Scientist: A phenylalanine on a target loop lies against two of the binder's helices. What are these proteins? I have their sequences.

Target: MKQMIFGEKLKDKEYTDRIGAYGLIFQNHKIAVIKLPVGYFLPGGGVEKGESHEQCLKREFMEELGCTINIKDFVCIGSSYHFGRRFNKYIHSIGNFYLADSLKKVSEPTERDHQLVWLNVEEAHNKMFLDHQAWAIKQGYIFLKNLNNNKN

Starting binder: MSEEVKKLSREDKILILERALDLAESKAMVPERARRILLQFGKDTKTREASIKTMKELIAELKAQ

Co-folded model of the target and the binder:
């Protein structure tokens, strides 16, 4: 299982764990990302009490994009230590990254400021606001190439 | 890209810089969008420490109107 930690846990700060699930959707050498006023992010979000990662991903894609997806392989865990300004708390974000496909718009999203954008993999990596998400894009692309390429 | 940053509102620039500062102070990367804003205002972005200093300066300048 691939795992990596970004940022540094600051001394004498209490951290709240936030478990999330995120989708890596590659098509034609591009990846689906979300553009917000603040920057670029992977679709997904925090896992709610009682949810599986699959349930979280399906809910988040519907809320953010109005889309359904088909969830595929688990790729990696990328985590980050940072201050969560919205919550006024130090956050230990624990991101679970999954390959997904079959992105299909079926309704209007409830989060209207989320814009779906397709970027080539290198551009998406460079534009990600969060380093653990940027890392996960590269991990997912390598993972996908290993699944599809001629290893047998 | 520089054109995209030029179109951001003052409020959006403050939001981006504040969130980027929180990341940088935790020794995470400085997001590209924040670096572009700093460069738009001629600020030093050569190191994380320089970026932290200039992000604080620019946030204060933008809030002061």
């Amino acid at each position: 299982m691939k795992q990596m930690i970004f940022g540094e846990k600051l001394k004498d700060k209490e951290y709240t764990d936030r478990i999330g699930a995120y989708g890596l959707i590659f098509q034609n050498h591009k990846i689906a990302v979300i553009k917000l006023p603040v920057g670029y992010f992977l679709p997904g979000g925090g896992v709610e009490k009682g949810e599986s990662h699959e349930q979280c991903l399906k809910r988040e894609f519907m809320e953010e994009l109005g889309c359904t997806i088909n969830i595929k392989d688990f790729v990696c865990i990328g985590s980050s230590y940072h201050f969560g300004r919205r919550f006024n708390k130090y956050i230990h974000s624990i991101g679970n990254f999954y390959l997904a496909d079959s992105l299909k718009k079926v309704s209007e999203p409830t989060e209207r400021d989320h814009q779906l954008v397709w970027l080539n993999v290198e551009e998406a990596h460079n534009k990600m606001f969060l380093d653990h998400q940027a890392w996960a894009i590269k991990q997912g692309y390598i993972f996908l190439k290993n699944l599809n390429n001629n290893k047998n | 890209m520089s054109e995209e940053v030029k179109k951001l509102s003052r409020e959006d620039k403050i939001l981006i810089l504040e969130r980027a500062l929180d990341l940088a102070e935790s020794k995470a990367m400085v997001p590209e969008r924040a670096r572009r804003i700093l460069l738009q205002f001629g600020k030093d972005t050569k190191t994380r420490e320089a970026s932290i200093k200039t992000m604080k300066e620019l946030i204060a300048e933008l809030k002061a109107q």

Colleague: That is F129 of the target, DNA mismatch repair protein MutT from Clostridium. Its partner is a 65-residue minibinder, whose second helix runs past target V38, F129, H82 and R85 before a loop reaches target E8 and D131. All the structures and outcomes here come from computation, not experiment.

Scientist: The first round changes the binder's M to D at position 1 and K to Y at position 27, in that loop. What happens?

Colleague: Predicted binding is greatly reduced. Binder M1 only grazes target K127, whereas binder K27 lies against target E8 and forms a salt bridge with it. The variant cannot be placed reliably. Losing the charge pair may matter, but the two changes cannot be separated.

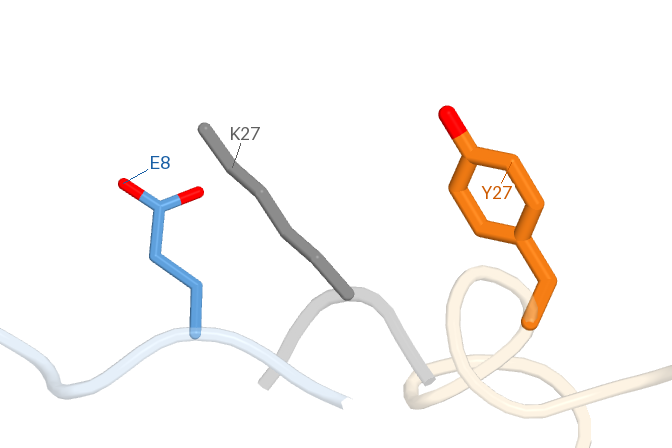
Binder K to Y at position 27 is overlaid on the earlier pose, with the old side chain gray, the new one orange and target E8 blue. These views use one predicted model apiece and draw its polar contacts as dashes; the text follows the consensus of the predictions, so the two can differ.

Scientist: What about E to H at position 25, in the second helix?

Colleague: That sharply reduces predicted binding. Binder E25 only brushes target L10, yet with histidine there is no dependable model of the complex. A negative charge is removed, but such a faint contact does not explain the result.

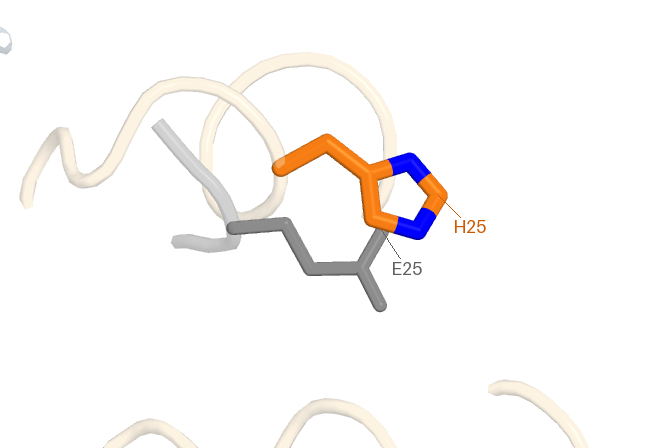
Binder position 25 is shown changing from E to H.

Scientist: And I to V at position 16, in the second helix, with K to L at position 27?

Colleague: Predicted binding is again much reduced. Binder I16 rests on target V38, and valine offers a smaller surface, while leucine cannot replace the salt bridge to target E8. Either could contribute, and the variant's placement is too uncertain to show new contacts.

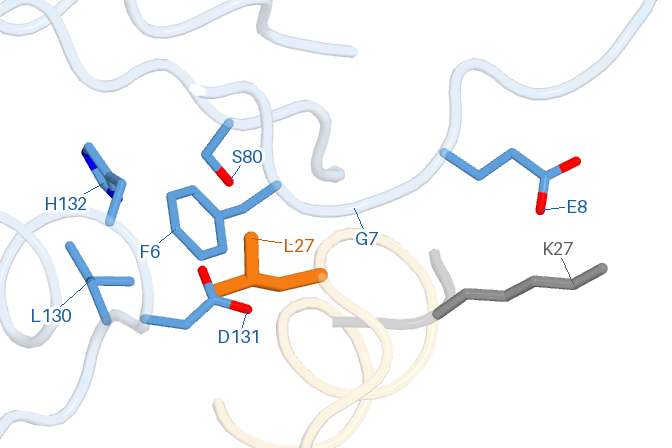
Binder K to L at position 27 is overlaid on the earlier pose near target F6, G7, E8 and D131.

Scientist: How do R to F at position 19 and L to D at position 23 fare, both in the second helix?

Colleague: They bring a large reduction in predicted binding. Binder R19 touches target F129, close to the like-charged target R86, and binder L23 nestles among target H82, F129 and L130. No trustworthy arrangement emerges afterward. Burying aspartate in that largely nonpolar patch is probably costly, though the phenylalanine may share the blame.

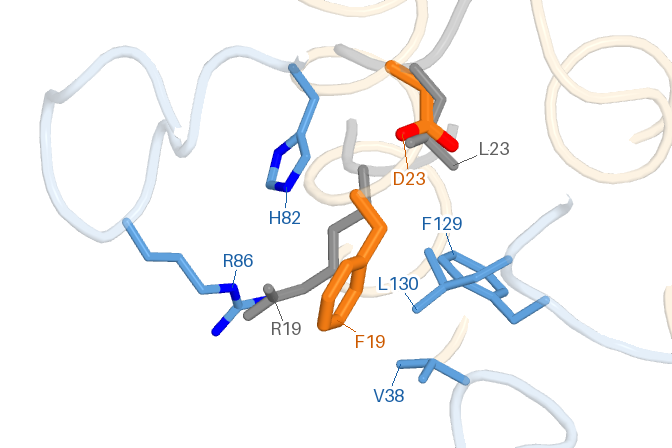
Binder R to F at position 19 and L to D at position 23 appear with target V38, H82, R86, F129 and L130.

Scientist: Earlier in that helix, what does L to E at position 15 do?

Colleague: It improves predicted binding, and this variant becomes the running best. The leucine lies against target V38. The glutamate has no consistent partner, but binder R19 now reaches V38. An acid may suit the neighborhood of binder R19 and target R86, although no direct contact establishes that here.

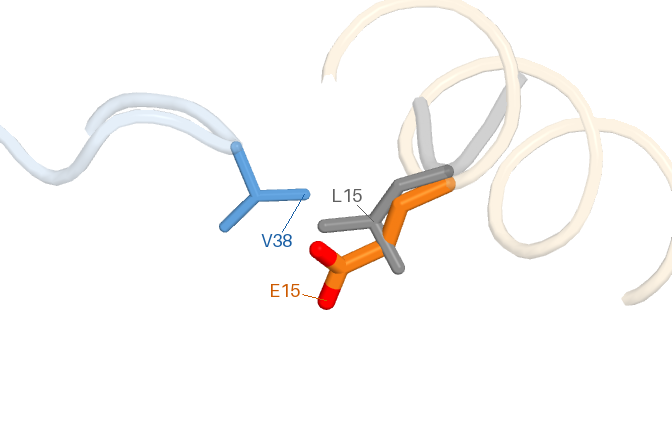
Binder L to E at position 15 is shown beside target V38.

Scientist: With binder E15 carried forward, what follows from D to M at position 22, in the second helix, and K to R at position 27?

Colleague: Predicted binding is heavily reduced. Binder D22 touches target F83 and pairs with target R85, while binder K27 pairs with target E8. Methionine gives up its position's charge, and arginine keeps the charge but alters the shape. Without a credible model of the complex, neither can be singled out.

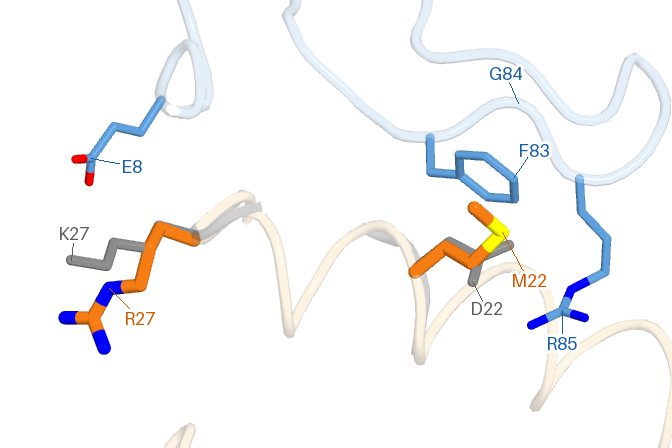
Binder K to R at position 27 and D to M at position 22 are overlaid on the earlier pose with target E8, F83, G84 and R85.

Scientist: Suppose the only change is L to R at position 23?

Colleague: Then predicted binding is reduced. Arginine still touches target H82 and L130 and adds hydrogen bonds to target S80 and H82, but it loses leucine's contact with target F129. A salt bridge from binder E4 to target K127 also goes, as does a backbone hydrogen bond between binder E18 and target R85. The new polar bonds apparently fail to repay those losses.

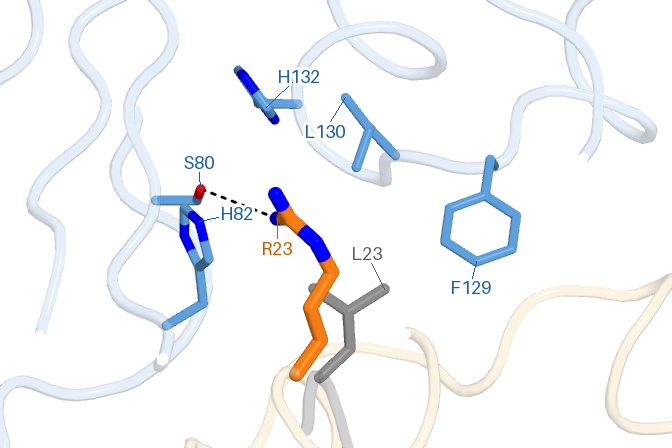
Binder L to R at position 23 is shown among target S80, H82, F129, L130 and H132.

Scientist: How about K to G at position 27, alone?

Colleague: The reduction in predicted binding is large. With no side chain, glycine loses both the packing and the salt bridge with target E8, and merely skims target G7. The bond between binder E18 and target R85 disappears too. This suggests that the lysine helps anchor the loop in this design.

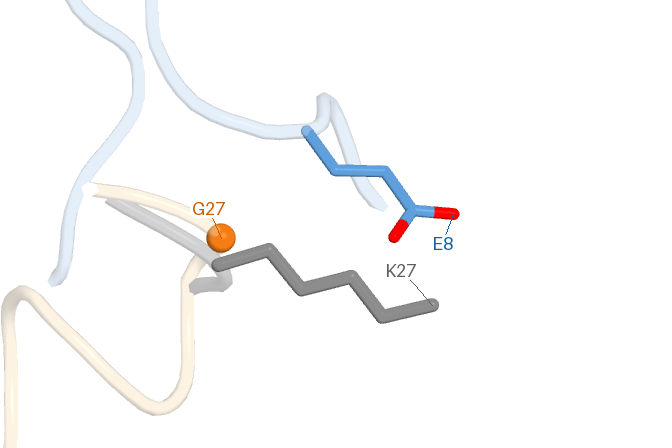
Binder K to G at position 27 is shown beside target E8.

Scientist: What comes of A to F at position 20 with S to N at position 26, both in the second helix?

Colleague: Predicted binding is strongly reduced. Phenylalanine presses against target F129, which alanine hardly reaches. Asparagine keeps serine's backbone hydrogen bond with target E8 and touches target H82. The binder shifts, gaining contacts with target R85 and R86 but losing others, including binder E4 with target Y40 and binder R19 with target V38. The added bulk may displace the helix, though either change could be responsible.

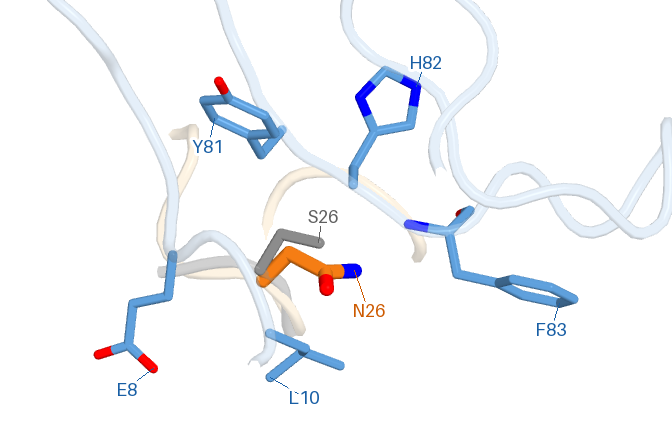
Binder S to N at position 26 appears with target E8, L10, Y81, H82 and F83.

Scientist: And I to T at position 16?

Colleague: Predicted binding is improved, giving a new running best. Threonine lies against target V38 as isoleucine does. Binder L8 and D12 now meet target P37, and binder E15 meets V38, although the links from binder E4 to target K127 and binder E18 to target R85 are lost. Perhaps the smaller side chain lets this end of the helix settle against the target loop.

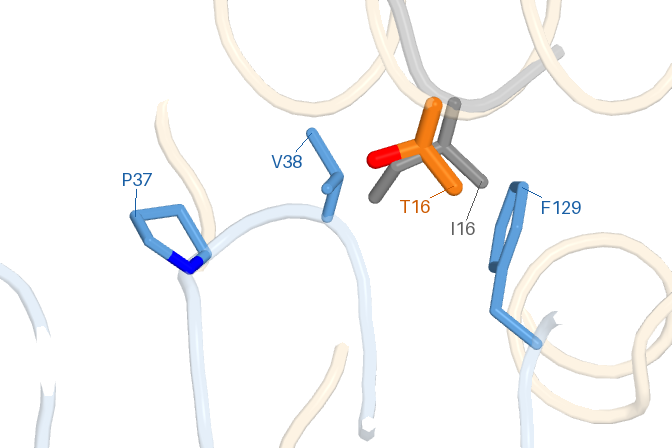
Binder I to T at position 16 is shown with target P37, V38 and F129.

Scientist: The binder now carries E15 and T16. What does K to I at position 27 give?

Colleague: Greatly reduced predicted binding. Isoleucine is branched and uncharged, so it cannot reproduce lysine's pairing with target E8. That is a plausible cause, but the variant has no clear bound position to inspect.

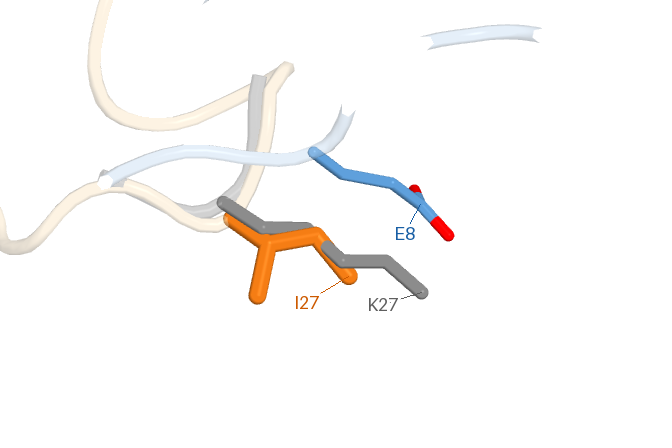
Binder K to I at position 27 is overlaid on the earlier pose beside target E8.

Scientist: How does K to G at position 27 fare on this running best?

Colleague: It reduces predicted binding, though less severely than before. Again, the contacts with target E8 give way to a glancing touch on target G7. Binder R19 also stops resting against target R86, and binder M29 against target L130. The loop still appears to benefit from lysine.

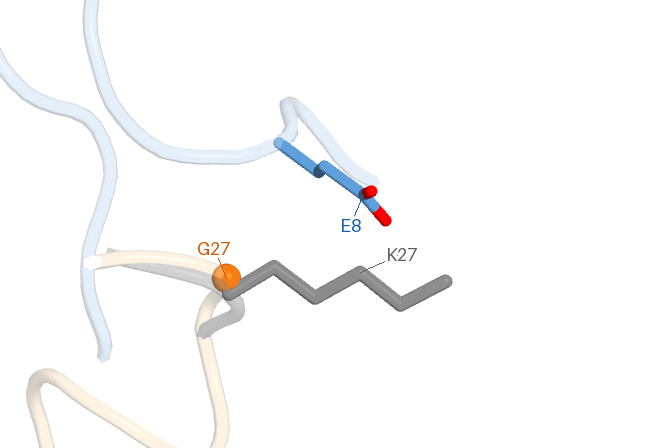
Target E8 is drawn next to the binder's K to G change at position 27.

Scientist: What about D to S at position 22 together with S to Q at position 26?

Colleague: Predicted binding is reduced by a wide margin. In the running best, binder D22 lies against target F83 and R85, bonding to both the backbone and the charged group of R85. Binder S26 touches target H82 and hydrogen-bonds to the backbones of target E8 and F83. The variant finds no convincing placement. Lost charge at position 22 or crowding at position 26 could each disturb this network.

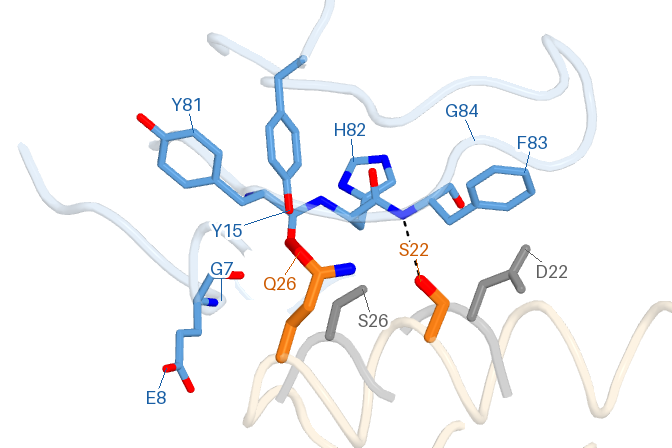
Binder S to Q at position 26 and D to S at position 22 appear near target E8, H82, F83 and G84.

Scientist: And E to D at position 4, in the first helix, with S to L at position 26?

Colleague: That pair greatly reduces predicted binding. The shorter acid loses binder E4's salt bridge to target K35 and hydrogen bond to target Y40. Leucine keeps the backbone bond with target E8 and touches target L10 and H82, but lacks serine's hydroxyl and loses the bond to target F83. Binder D22 also loses contact with F83, and binder R19 with target R86. The missing polar bonds at either position could account for the outcome.

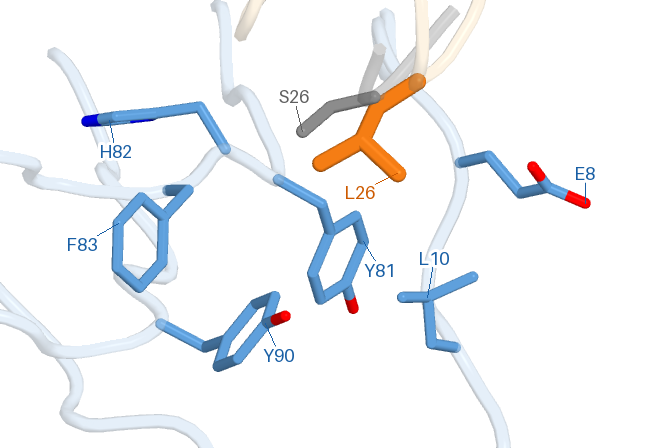
Binder S to L at position 26 is shown among target E8, L10, H82 and F83.

Scientist: In the third helix, what is the effect of E to D at position 32?

Colleague: Predicted binding is essentially unchanged, so the running best stays. Both acids only graze target N126 and K127, which suggests that length matters little there. A hydrogen bond appears from binder R33 to the backbone of target L36, without evident benefit.

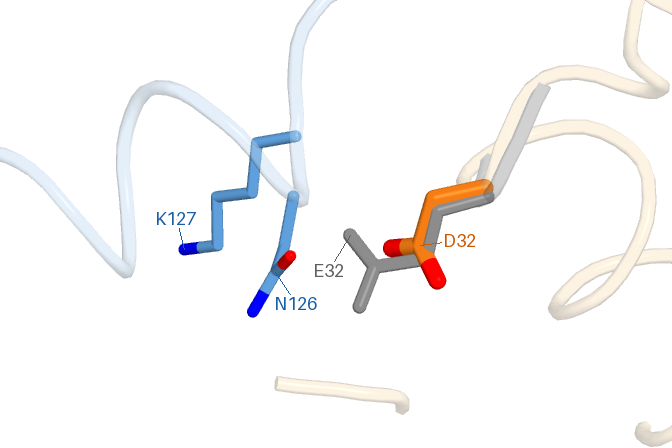
Binder E to D at position 32 is shown near target N126 and K127.

Scientist: What happens with D to V at position 12, in the second helix, and Q to R at position 40, in the third?

Colleague: Together they improve predicted binding, and both enter the running best. Valine keeps aspartate's contact with target P37, offering a nonpolar surface to the proline ring. Glutamine has no stable partner, whereas the longer arginine donates hydrogen bonds to the backbone of target P37 and V38. Either change might supply the gain.

Elsewhere, binder E15 pairs with target R86, and binder K27 gains a backbone bond with target G7. Binder V30 takes over from binder M29 in bonding to target D131, while M29 leaves target L130 and binder E4 loses its bond to target Y40.

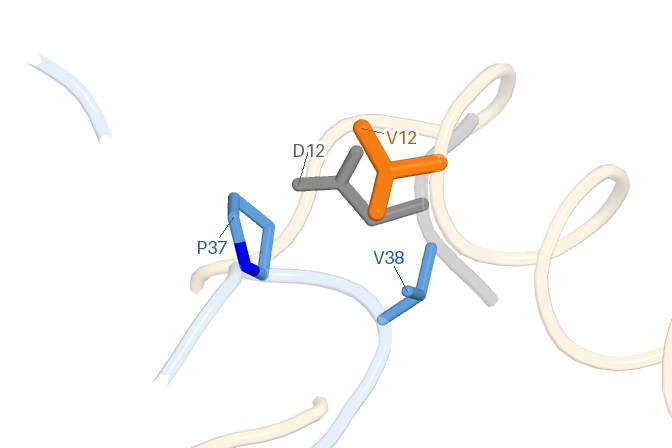
Binder D to V at position 12 appears beside target P37 and V38.

Scientist: From there, what about R to M at position 19 with K to G at position 27?

Colleague: Predicted binding stays about level, and neither change is kept. Methionine preserves the contact with target F129 while removing a positive charge near target R86. Glycine loses the contacts with target E8 but retains the backbone bond to target G7. Binder A28 now meets target F6, and binder R33 rests against target D131. Relief of repulsion may offset the lost salt bridge, or this loop may depend less on lysine. The round cannot distinguish the two.

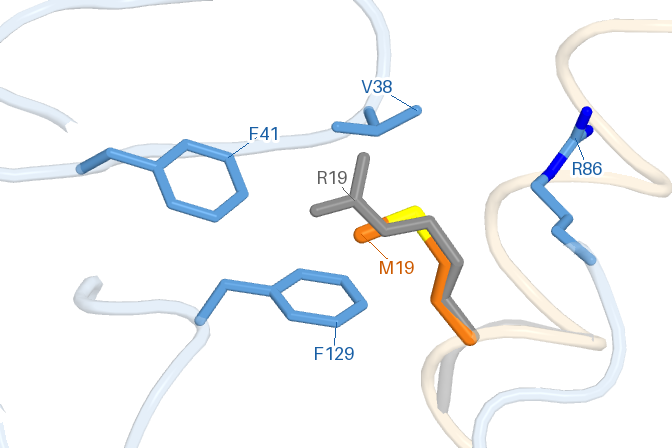
Binder R to M at position 19 is shown with target V38, F41, R86 and F129.

Scientist: How does A to N at position 20 do?

Colleague: Predicted binding is reduced. Asparagine makes fuller contact with target F129 than alanine does, but binder R33 loses its own contact with that ring, and binder L8 leaves target P37. R33 now lies against target D131, and binder R36 switches its hydrogen bond to the backbone of target N126. A larger residue here may interfere with how its neighbors surround F129.

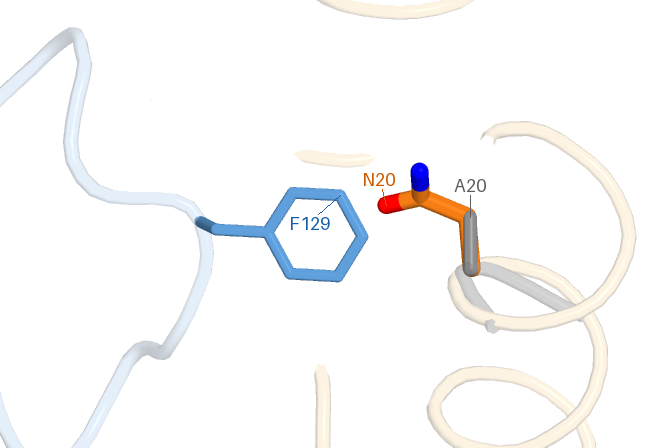
Binder A to N at position 20 is shown beside target F129.

Scientist: And T to I at position 16?

Colleague: That leaves predicted binding roughly unchanged, so threonine stays. Both residues touch target V38, though with isoleucine binder L23 loses target L130 and binder R40 loses its bond to target P37. Threonine's earlier advantage therefore seems to depend on the surrounding sequence.

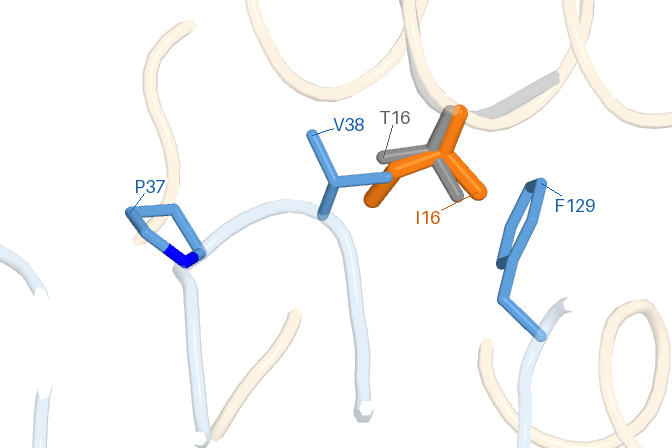
Binder T to I at position 16 appears with target P37, V38 and F129.

Scientist: Which design is best overall?

Colleague: The one combining D to V at position 12, L to E at position 15, I to T at position 16 and Q to R at position 40. Its predicted binding is greatly improved over the start, and its interface is modelled with confidence.

Final binder: MSEEVKKLSREVKIETLERALDLAESKAMVPERARRILLRFGKDTKTREASIKTMKELIAELKAQ

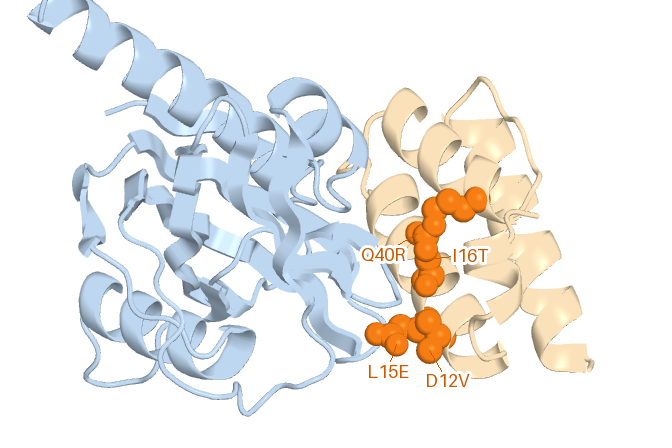
The whole final complex shows the target in pale blue and the binder in pale orange, with side chains that differ from the start as orange spheres.

Scientist: So what does this target want from a binder?

Colleague: The predictions favor a nonpolar center with closely fitted polar contacts around it. Binder L23 covers target H82, F129 and L130, while binder R19, R33 and I37 also surround F129. Binder position 20 does best as the small alanine. Acids at binder positions 22 and 25 pair with target R85, and one at position 15 pairs with target R86. A small hydrogen-bonding serine at binder position 26 reaches the backbone of target F83, and lysine at position 27 pairs with target E8. Binder R33 and R36 engage target D131 and N126 respectively, though no round changes them.

Near target P37 and V38, the predictions favor binder V12 and R40 as a pair, supplying nonpolar contact and backbone hydrogen bonds. With those present, either threonine or isoleucine serves at binder position 16.

On the binder, they disfavor charge at position 23, added bulk at position 20 and histidine at position 25. Enlarging S26 or removing the acid at position 22 also looks risky, although that evidence comes only from paired changes. Lysine remains the safest choice at position 27, since every variant replacing it has reduced predicted binding except the one pairing glycine there with methionine at position 19.